# Shaping a nanobody against an HpcH/HpaI aldolase domain

How do you grip a surface made largely of charged side chains and exposed backbone? Such groups are comfortable in water, so a binder has to replace the partners it displaces. That is the problem at this site on a bacterial HpcH/HpaI aldolase/citrate lyase domain-containing protein.

Target sequence: MKINNLEKFLSKTASGKSAAGIVVTSHDAAISELAADCGFDFVWLDMEHSPLTIVDAMHHMTALRGTGCAPFVRVAWNLPYLLKPVLDLAPAAVIVPMVNNACEAEAAVRACRYPADGGERGFAVRRANGYDRDSLDIYLEASRREPLVIVQIEHREAVRNIDEILRVEGLGGICIGPCDLSSSYGKTGRFDDPEVAGAIDRVRERTLEAGILLGGFCAGAFWQNRFMNWKALCTDSGLLASAARRLLQTHLNHAYAQ

Starting nanobody: QVQLVESGGGLVQPRGSLRLSCAASGFTLRNYEASWYRQAPGKEREMVSTIGRNGKLINYSDSVKGRFTISRDNAKNTVYLHMNSLKPEDTAVYYCNAYNPTKSPWGQGTQVTVSS

This is the structural model for those sequences.
């Protein structure tokens, strides 16, 4: 749909290019406008690990309308009541954390689709259907495939079940959660450990072979030579904090050297 | 290399039947949602029927419900459209489409003509 900029995102990934994004944790919708002006392909509005509310998410999505930058929303858990109000905002994608088997992936998809498509999503006249501006037939056709339903692979159990997860009808993507994944192997943050790297690369290879969109949070050297359809490169707060510390240290070095 | 080829079109009398086939080559159809679309002269392309990767989710447009049946044979890498009780308004070029989030190839089309 044009309201969520998904077409432009999919055009980039279909050309074989990696889409670049930023995780957003600030309530200020100006951050999303800034991200679009910087040329990011998507923002990842994080409602799992931030104080963001559904109203904040709506403001961020409003700021992105017409920019070509796509809004992704990560919900706090795989629960229908957490998904329902987000879906009515018409995000390009939803990211569902900690999905470990096909049954859980199917539940996430069912929560995001209407009954004609095997789902449990309830209909209301809201932002997603243009407040009744769009004909019901046009909206329902678009809703068969939107938003993209992305599930996170962040536990060794999910790695064991990756093939069954990838066969789930209506699944749009895989998001690797490398910190929690490495923790499930008892090796928190050690992505270069052969067991952890092997698990990550198995998920990558199987997802790409299945034609499912692959991505995740991809900061640092580990990811530089690993193709992903989409990469979140940083967080808004992490980028600001890193740049601010570097700027301050440069000033202090000059002030104290003289 | 990635190709969808439709076959089985032709000229048929009203209330007649046709079976369309769509054979995939250069990729495995089992990972794709498959669809039939049609386009009459001077009209926009419209969805006729869709079938999910595992065959569980099947949809038809209202204009063909009860008359057309979509099926798939993943072992033969092929999708079918059985068309019964054909009407002159079913006259169109019929296109096969395969979809997943990373690729959406189209066939070249096969002509179906229902004579009056």
């Amino acid at each position: 749909m044009k309201i969520n900029n998904l077409e432009k995102f999919l055009s980039k990934t279909a050309s074989g290019k990696s889409a670049a994004g930023i995780v957003v944790t600030s309530h200020d919708a100006a951050i999303s406008e800034l991200a679009a002006d910087c040329g990011f392909d998507f923002v990842w509005l994080d409602m799992e690990h931030s104080p963001l509310t559904i109203v904040d998410a709506m403001h961020h999505m409003t700021a992105l309308r017409g920019t070509g930058c796509a809004p992704f929303v990560r919900v706090a858990w795989n629960l229908p009541y957490l998904l329902k109000p987000v879906l009515d905002l018409a995000p390009a994608a939803v990211i569902v954390p900690m999905v470990n088997n096909a049954c859980e992936a199917e539940a996430a998809v069912r929560a995001c689709r209407y009954p004609a498509d095997g789902g449990e999503r309830g209909f209301a006249v809201r932002r997603a259907n243009g407040y009744d501006r769009d004909s019901l037939d046009i909206y329902l056709e678009a809703s068969r495939r939107e938003p993209l339903v992305i599930v996170q692979i962040e536990h060794r159990e999910a790695v064991r079940n990756i093939d069954e997860i990838l066969r789930v009808e209506g699944l749009g993507g895989i998001c690797i959660g490398p910190c929690d994944l490495s923790s499930s192997y008892g090796k928190t943050g050690r992505f270069d450990d052969p067991e952890v790297a092997g698990a990550i690369d198995r998920v990558r290879e199987r997802t790409l072979e299945a034609g499912i969109l692959l991505g995740g949070f991809c900061a640092g050297a580990f990811w530089q030579n690993r193709f992903m359809n989409w990469k979140a490169l940083c967080t808004d707060s992490g980028l600001l904090a890193s740049a601010a510390r570097r700027l301050l240290q440069t000033h202090l070095n000059h002030a104290y050297a003289q | 290399q990635v190709q969808l080829v439709e076959s089985g079109g032709g000229l048929v009398q009203p209330r007649g039947s046709l079976r369309l086939s769509c054979a995939a080559s250069g990729f495995t159809l089992r990972n794709y949602e498959a669809s039939w679309y049609r386009q009459a002269p001077g009209k926009e392309r419209e969805m006729v029927s869709t079938i999910g990767r595992n065959g569980k989710l099947i949809n038809y447009s209202d204009s063909v419900k009860g008359r057309f049946t979509i099926s798939r044979d993943n072992a033969k890498n092929t999708v079918y459209l059985h068309m019964n009780s054909l009407k002159p308004e079913d006259t169109a070029v019929y296109y096969c489409n395969a979809y997943n989030p990373t690729k959406s190839p189209w066939g070249q089309g096969t002509q179906v003509t229902v004579s009056s």

Numbering is sequential along each chain, without an antibody scheme. All structures and binding outcomes here are predictions from modelled interfaces, not measurements.

Initially, the nanobody's CDR1 forms a salt bridge with target R145, CDR2 meets the target loops around D117 and E169, and CDR3 lies against target R145, G172, G211 and L213. Each nanobody mutant is compared with the template, meaning the best design so far.

## 1. R53->K and S104->N

In CDR2, R53 hydrogen-bonds to the backbone of target L166 and V168, while its own backbone bonds to target E169. S104, in CDR3, has no stable contact.

Computed binding goes up sharply, and this mutant becomes the template. K53 keeps the bonds to target L166 and E169 and rests against R167 and E169, while N104 only grazes target R145. Nanobody N54 gains a bond to the target R167 backbone, and nanobody P101 reaches target I212. Lysine's slimmer tip may let the loop settle better, though the two mutations cannot be separated.

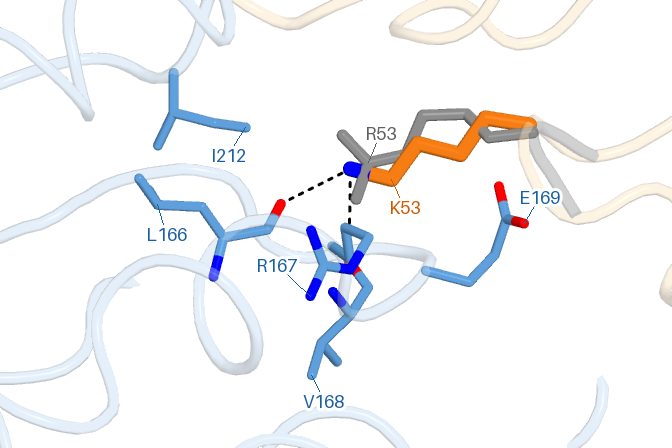
R53->K near target L166, R167, V168 and E169, with the old side chain gray, the new one orange and target residues blue. Each close-up shows one of several predicted models, with close polar atoms joined by dashes; the discussion ignores those that don't recur across predictions.

## 2. Y99->W

Y99, in CDR3, lies against target R145.

The modelled interface improves, so W99 joins the template. Its partner is unchanged, but the larger indole probably offers the arginine more surface for packing and cation–π interaction.

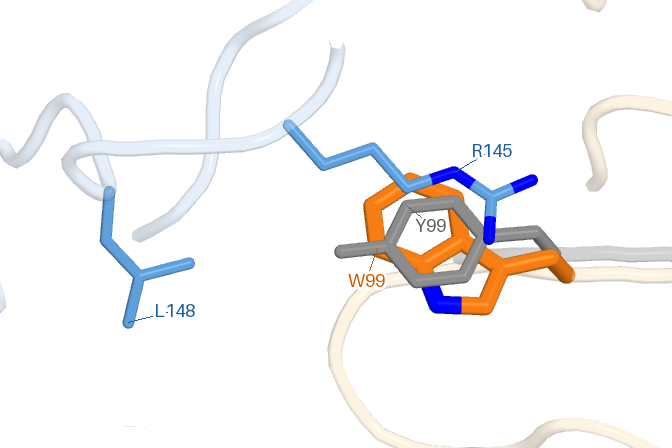
Y99->W beside target R145 and L148.

## 3. L57->G

L57, in CDR2, leans on target D117.

This mutant is expected to be a weaker binder, and leucine stays. Glycine makes no lasting contact, and nanobody R30 and N31 also let go of target R167. Removing the side chain likely costs packing and loosens the loop.

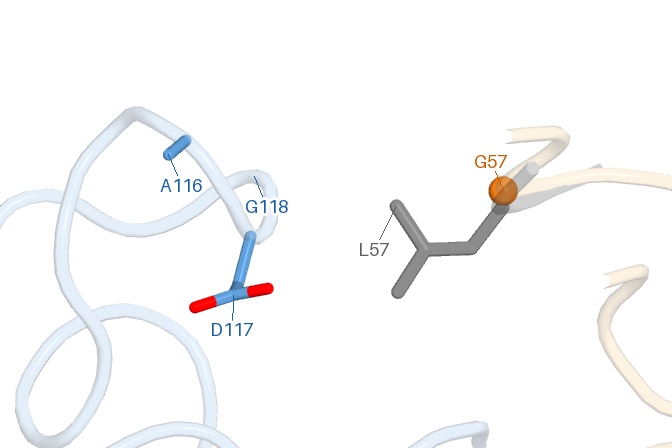
L57->G beside target A116, D117 and G118.

## 4. N59->K and T102->S

N59, in CDR2, only brushes target A116, D117 and R144. T102, in CDR3, bonds to the target G211 backbone and packs against G211, I212 and L213.

Computed binding goes up, and both mutations enter the template. K59 forms a salt bridge with target D117, while nanobody L57 shifts from that residue to target E169. S102 gives up the packing on target I212 and L213 but adds a backbone-to-backbone bond with G211. Either the charge pair or the extra bond could explain the gain.

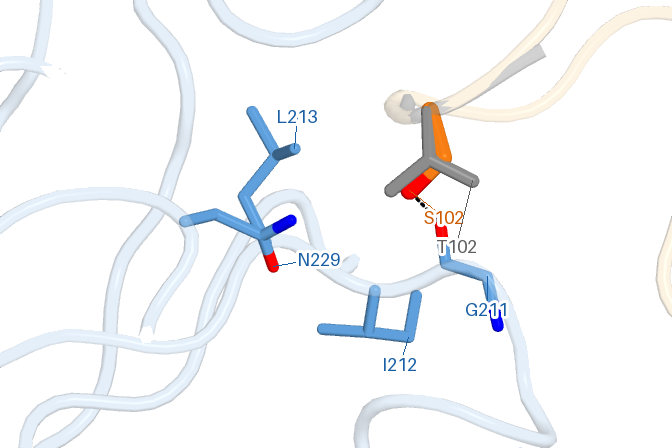
T102->S beside target G211, I212 and L213.

## 5. T50->S

T50, in CDR2, makes glancing contact with target R144.

The modelled interface is essentially unchanged, and the template keeps threonine. Serine touches the same arginine just as lightly, suggesting that the methyl group contributes little.

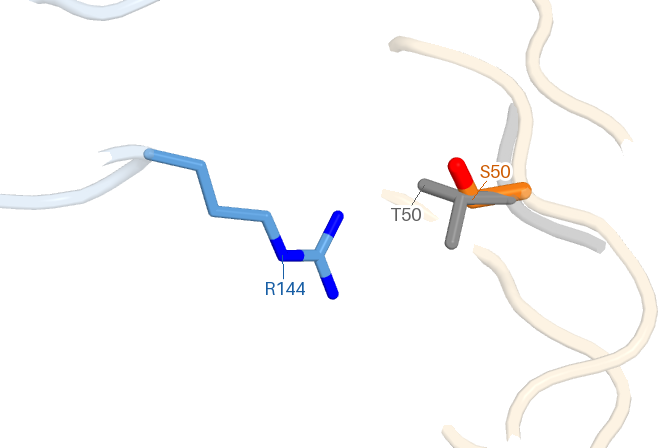
T50->S beside target R144.

## 6. R30->S and L57->N

R30, in CDR1, packs against target R167 despite their like charges and bonds to it through its own backbone. L57 now rests on target E169.

Computed binding goes down, so neither mutation is kept. S30 loses contact, N57 scarcely reaches target E169, and nanobody N31 and N54 each lose a bond to target R167. Lost packing at either position may outweigh any relief of charge repulsion.

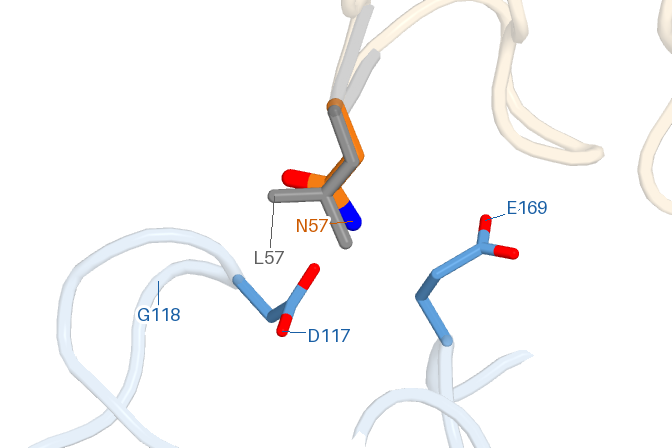
L57->N near target D117, G118 and E169.

## 7. R30->S and K53->R

R30 sits against target R167. K53 packs on target R167 and E169 and bonds to L166 and E169.

The modelled interface deteriorates badly, and the template stands. R53 retains the bonds to target L166 and E169, but positions 30, 31, 53 and 54 all lose contacts with target R167. The drop exceeds that of mutant 6, which shares S30, hinting that lysine suits position 53 better.

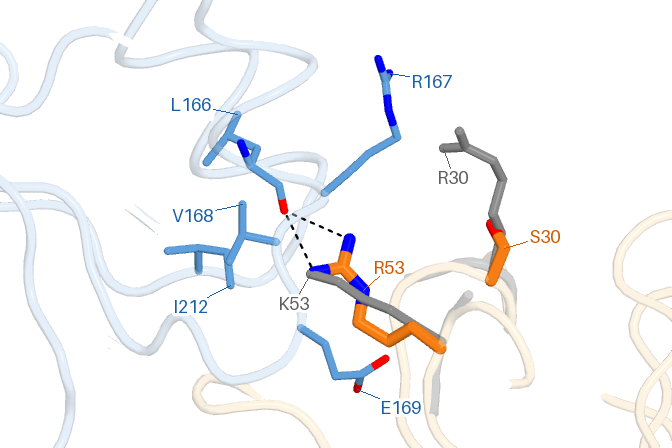
K53->R and R30->S with target L166, R167, V168 and E169.

## 8. R30->Q and S102->G

R30 contacts target R167, and S102 holds target G211 through hydrogen bonds and packing.

A much weaker binder is expected, and the pair is discarded. Q30 only skims target R167, and G102 merely brushes target A14, G211 and L213. Nanobody N31 and N54 lose bonds to target R167, and a few new contacts elsewhere do not compensate. Loosening two separate anchors probably explains the size of the loss.

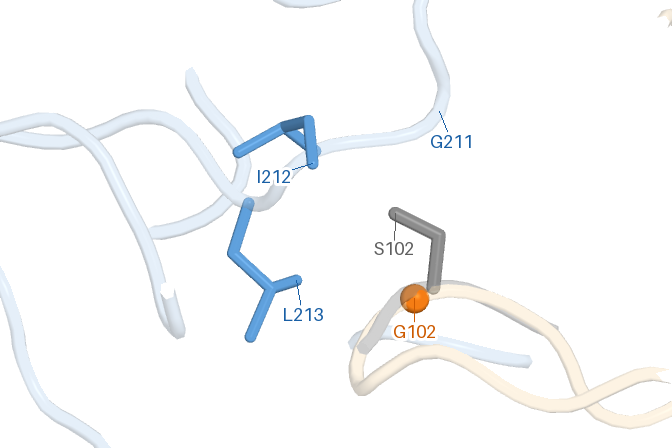
S102->G beside target G211, I212 and L213.

## 9. N31->G and K53->R

N31, in CDR1, bonds to target R167 and the E209 backbone and packs on A210. K53 lies along target L166, R167 and E169.

Computed binding falls steeply, leaving the template as it is. G31 has no steady partner, and nanobody R30 disengages too. R53 adds a bond to the target V168 backbone but stops packing on R167 and E169. Losing the CDR1 contacts and that packing could both contribute.

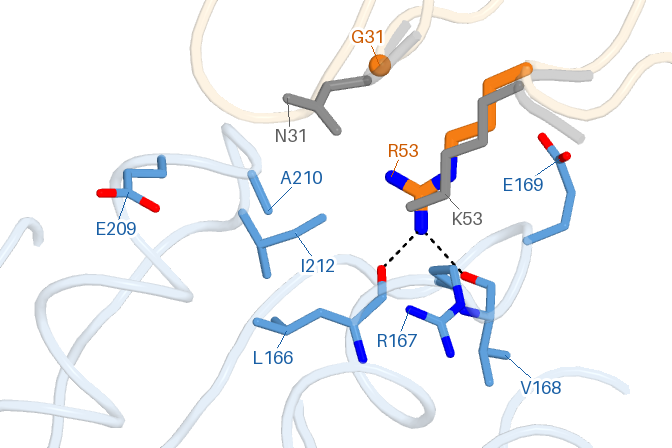
K53->R and N31->G near target L166, R167, E169, E209 and A210.

## 10. G52->Y and W99->G

G52, in CDR2, lightly touches target E169, while W99 covers target R145.

The modelled interface deteriorates severely, and the mutant is dropped. No reliable binding geometry emerges, so there are no contacts to interpret. Tyrosine might crowd CDR2, and glycine removes the aromatic partner of target R145.

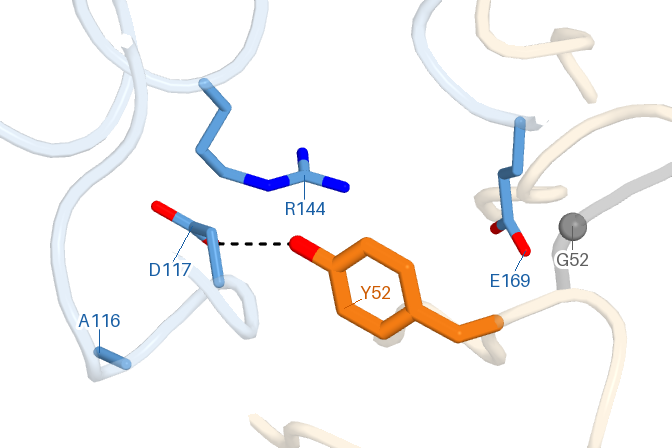
G52->Y near target A116, D117, R144 and E169.

## 11. E33->T and N97->R

E33, in CDR1, forms salt bridges with target R144 and R145. N97, in CDR3, only just reaches target R145.

This is expected to be a far weaker binder and is not carried forward. Its placement is too uncertain to assign contacts. Removing a negative charge and adding a positive one beside two arginines is a plausible cause.

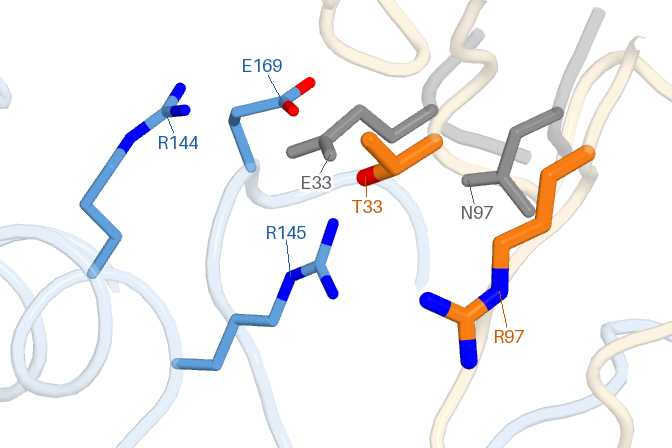
E33->T and N97->R near target R144, R145 and E169.

## 12. N100->S

N100, in CDR3, rests against target G211.

Computed binding goes down, so asparagine remains. Serine keeps the packing and even adds a bond to the target G211 backbone, but nanobody R30 and N31 lose contacts with target R167. The local contacts do not explain the decline.

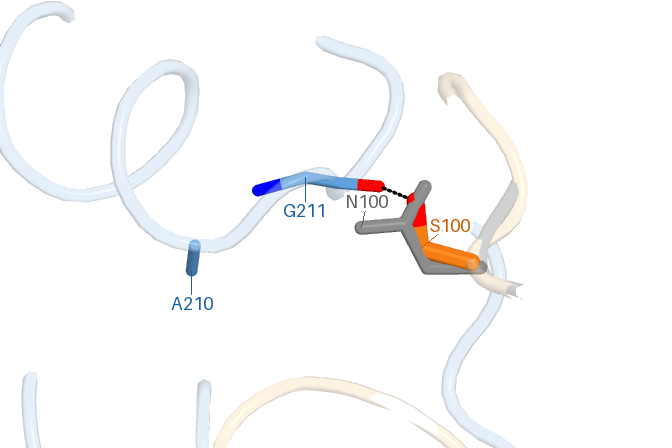
N100->S beside target A210 and G211.

## 13. P101->L

P101, in CDR3, nestles against target G172, I212 and L213.

The modelled interface deteriorates, and the template retains proline. Leucine reaches target L10 and L148 and keeps G172 and L213, but loses I212. Nanobody R30 and N31 again lose contacts with target R167. Proline's compact, rigid ring may matter more than extra hydrophobic reach.

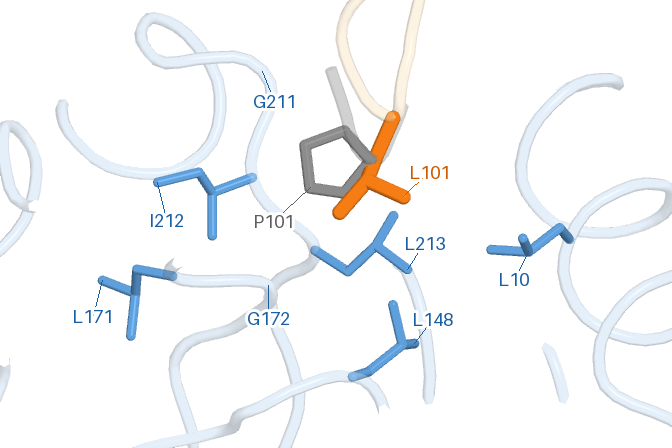
P101->L among target L10, L148, G172, I212 and L213.

## 14. N31->Q and N54->E

N31 contacts target R167, E209 and A210. N54, in CDR2, hydrogen-bonds to target R167 and, through its own backbone, E169.

Computed binding holds about level, so the template is not replaced. Q31 keeps target E209 and A210, while E54 packs on target R167 and E169 and retains the backbone bond. Positions 30, 31 and 54 all lose their bonds to target R167. New bonds from nanobody Y37 to target E141 and R144, and from nanobody G55 to target E169, may compensate.

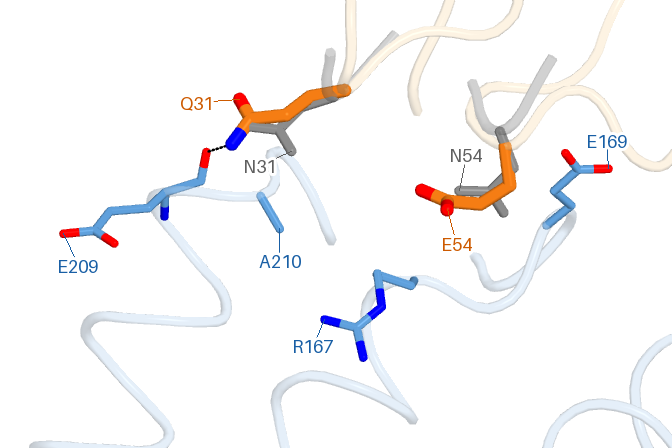
N31->Q and N54->E with target R167, E169, E209 and A210.

## The resulting design

The best design overall is mutant 4, carrying R53->K, N59->K, Y99->W, T102->S and S104->N. Its interface is confidently modelled, and it is predicted to bind far better than the starting nanobody.

Final sequence: QVQLVESGGGLVQPRGSLRLSCAASGFTLRNYEASWYRQAPGKEREMVSTIGKNGKLIKYSDSVKGRFTISRDNAKNTVYLHMNSLKPEDTAVYYCNAWNPSKNPWGQGTQVTVSS

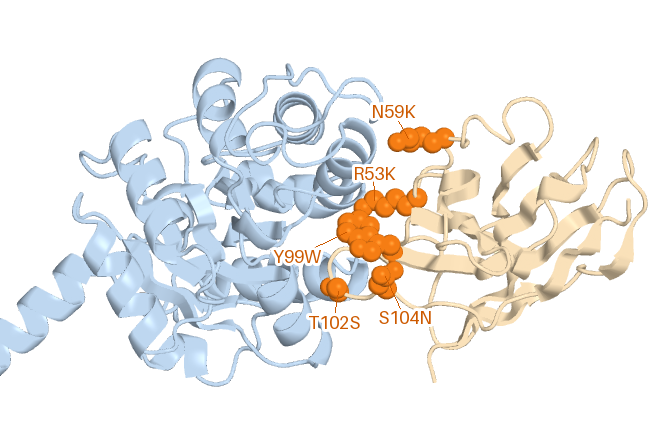
The final complex, with the target pale blue, the nanobody pale orange and side chains that differ from the start as orange spheres.

## What this target wants

At target R144 and R145, the predictions favor an acidic residue at nanobody position 33 and a large aromatic at 99, with tryptophan ahead of tyrosine. Along the target loops, they favor lysine at 53 beside R167 and E169, leucine at 57, and lysine at 59 opposite D117. Nanobody R30, N31 and N54 surround target R167, although that network appears partly replaceable, with polar side chains tolerated at 31 and 54. Around target G211 to L213, the preferred nanobody residues are asparagine at 100, proline at 101 and a small hydroxyl side chain at 102.

The predictions argue against trimming contact residues to glycine, returning to arginine at 53, adding bulk at 52 or 101, and placing positive charge near target R145. Only the preferences at 57, 99, 100 and 101 rest on single mutations, so the others are more tentative.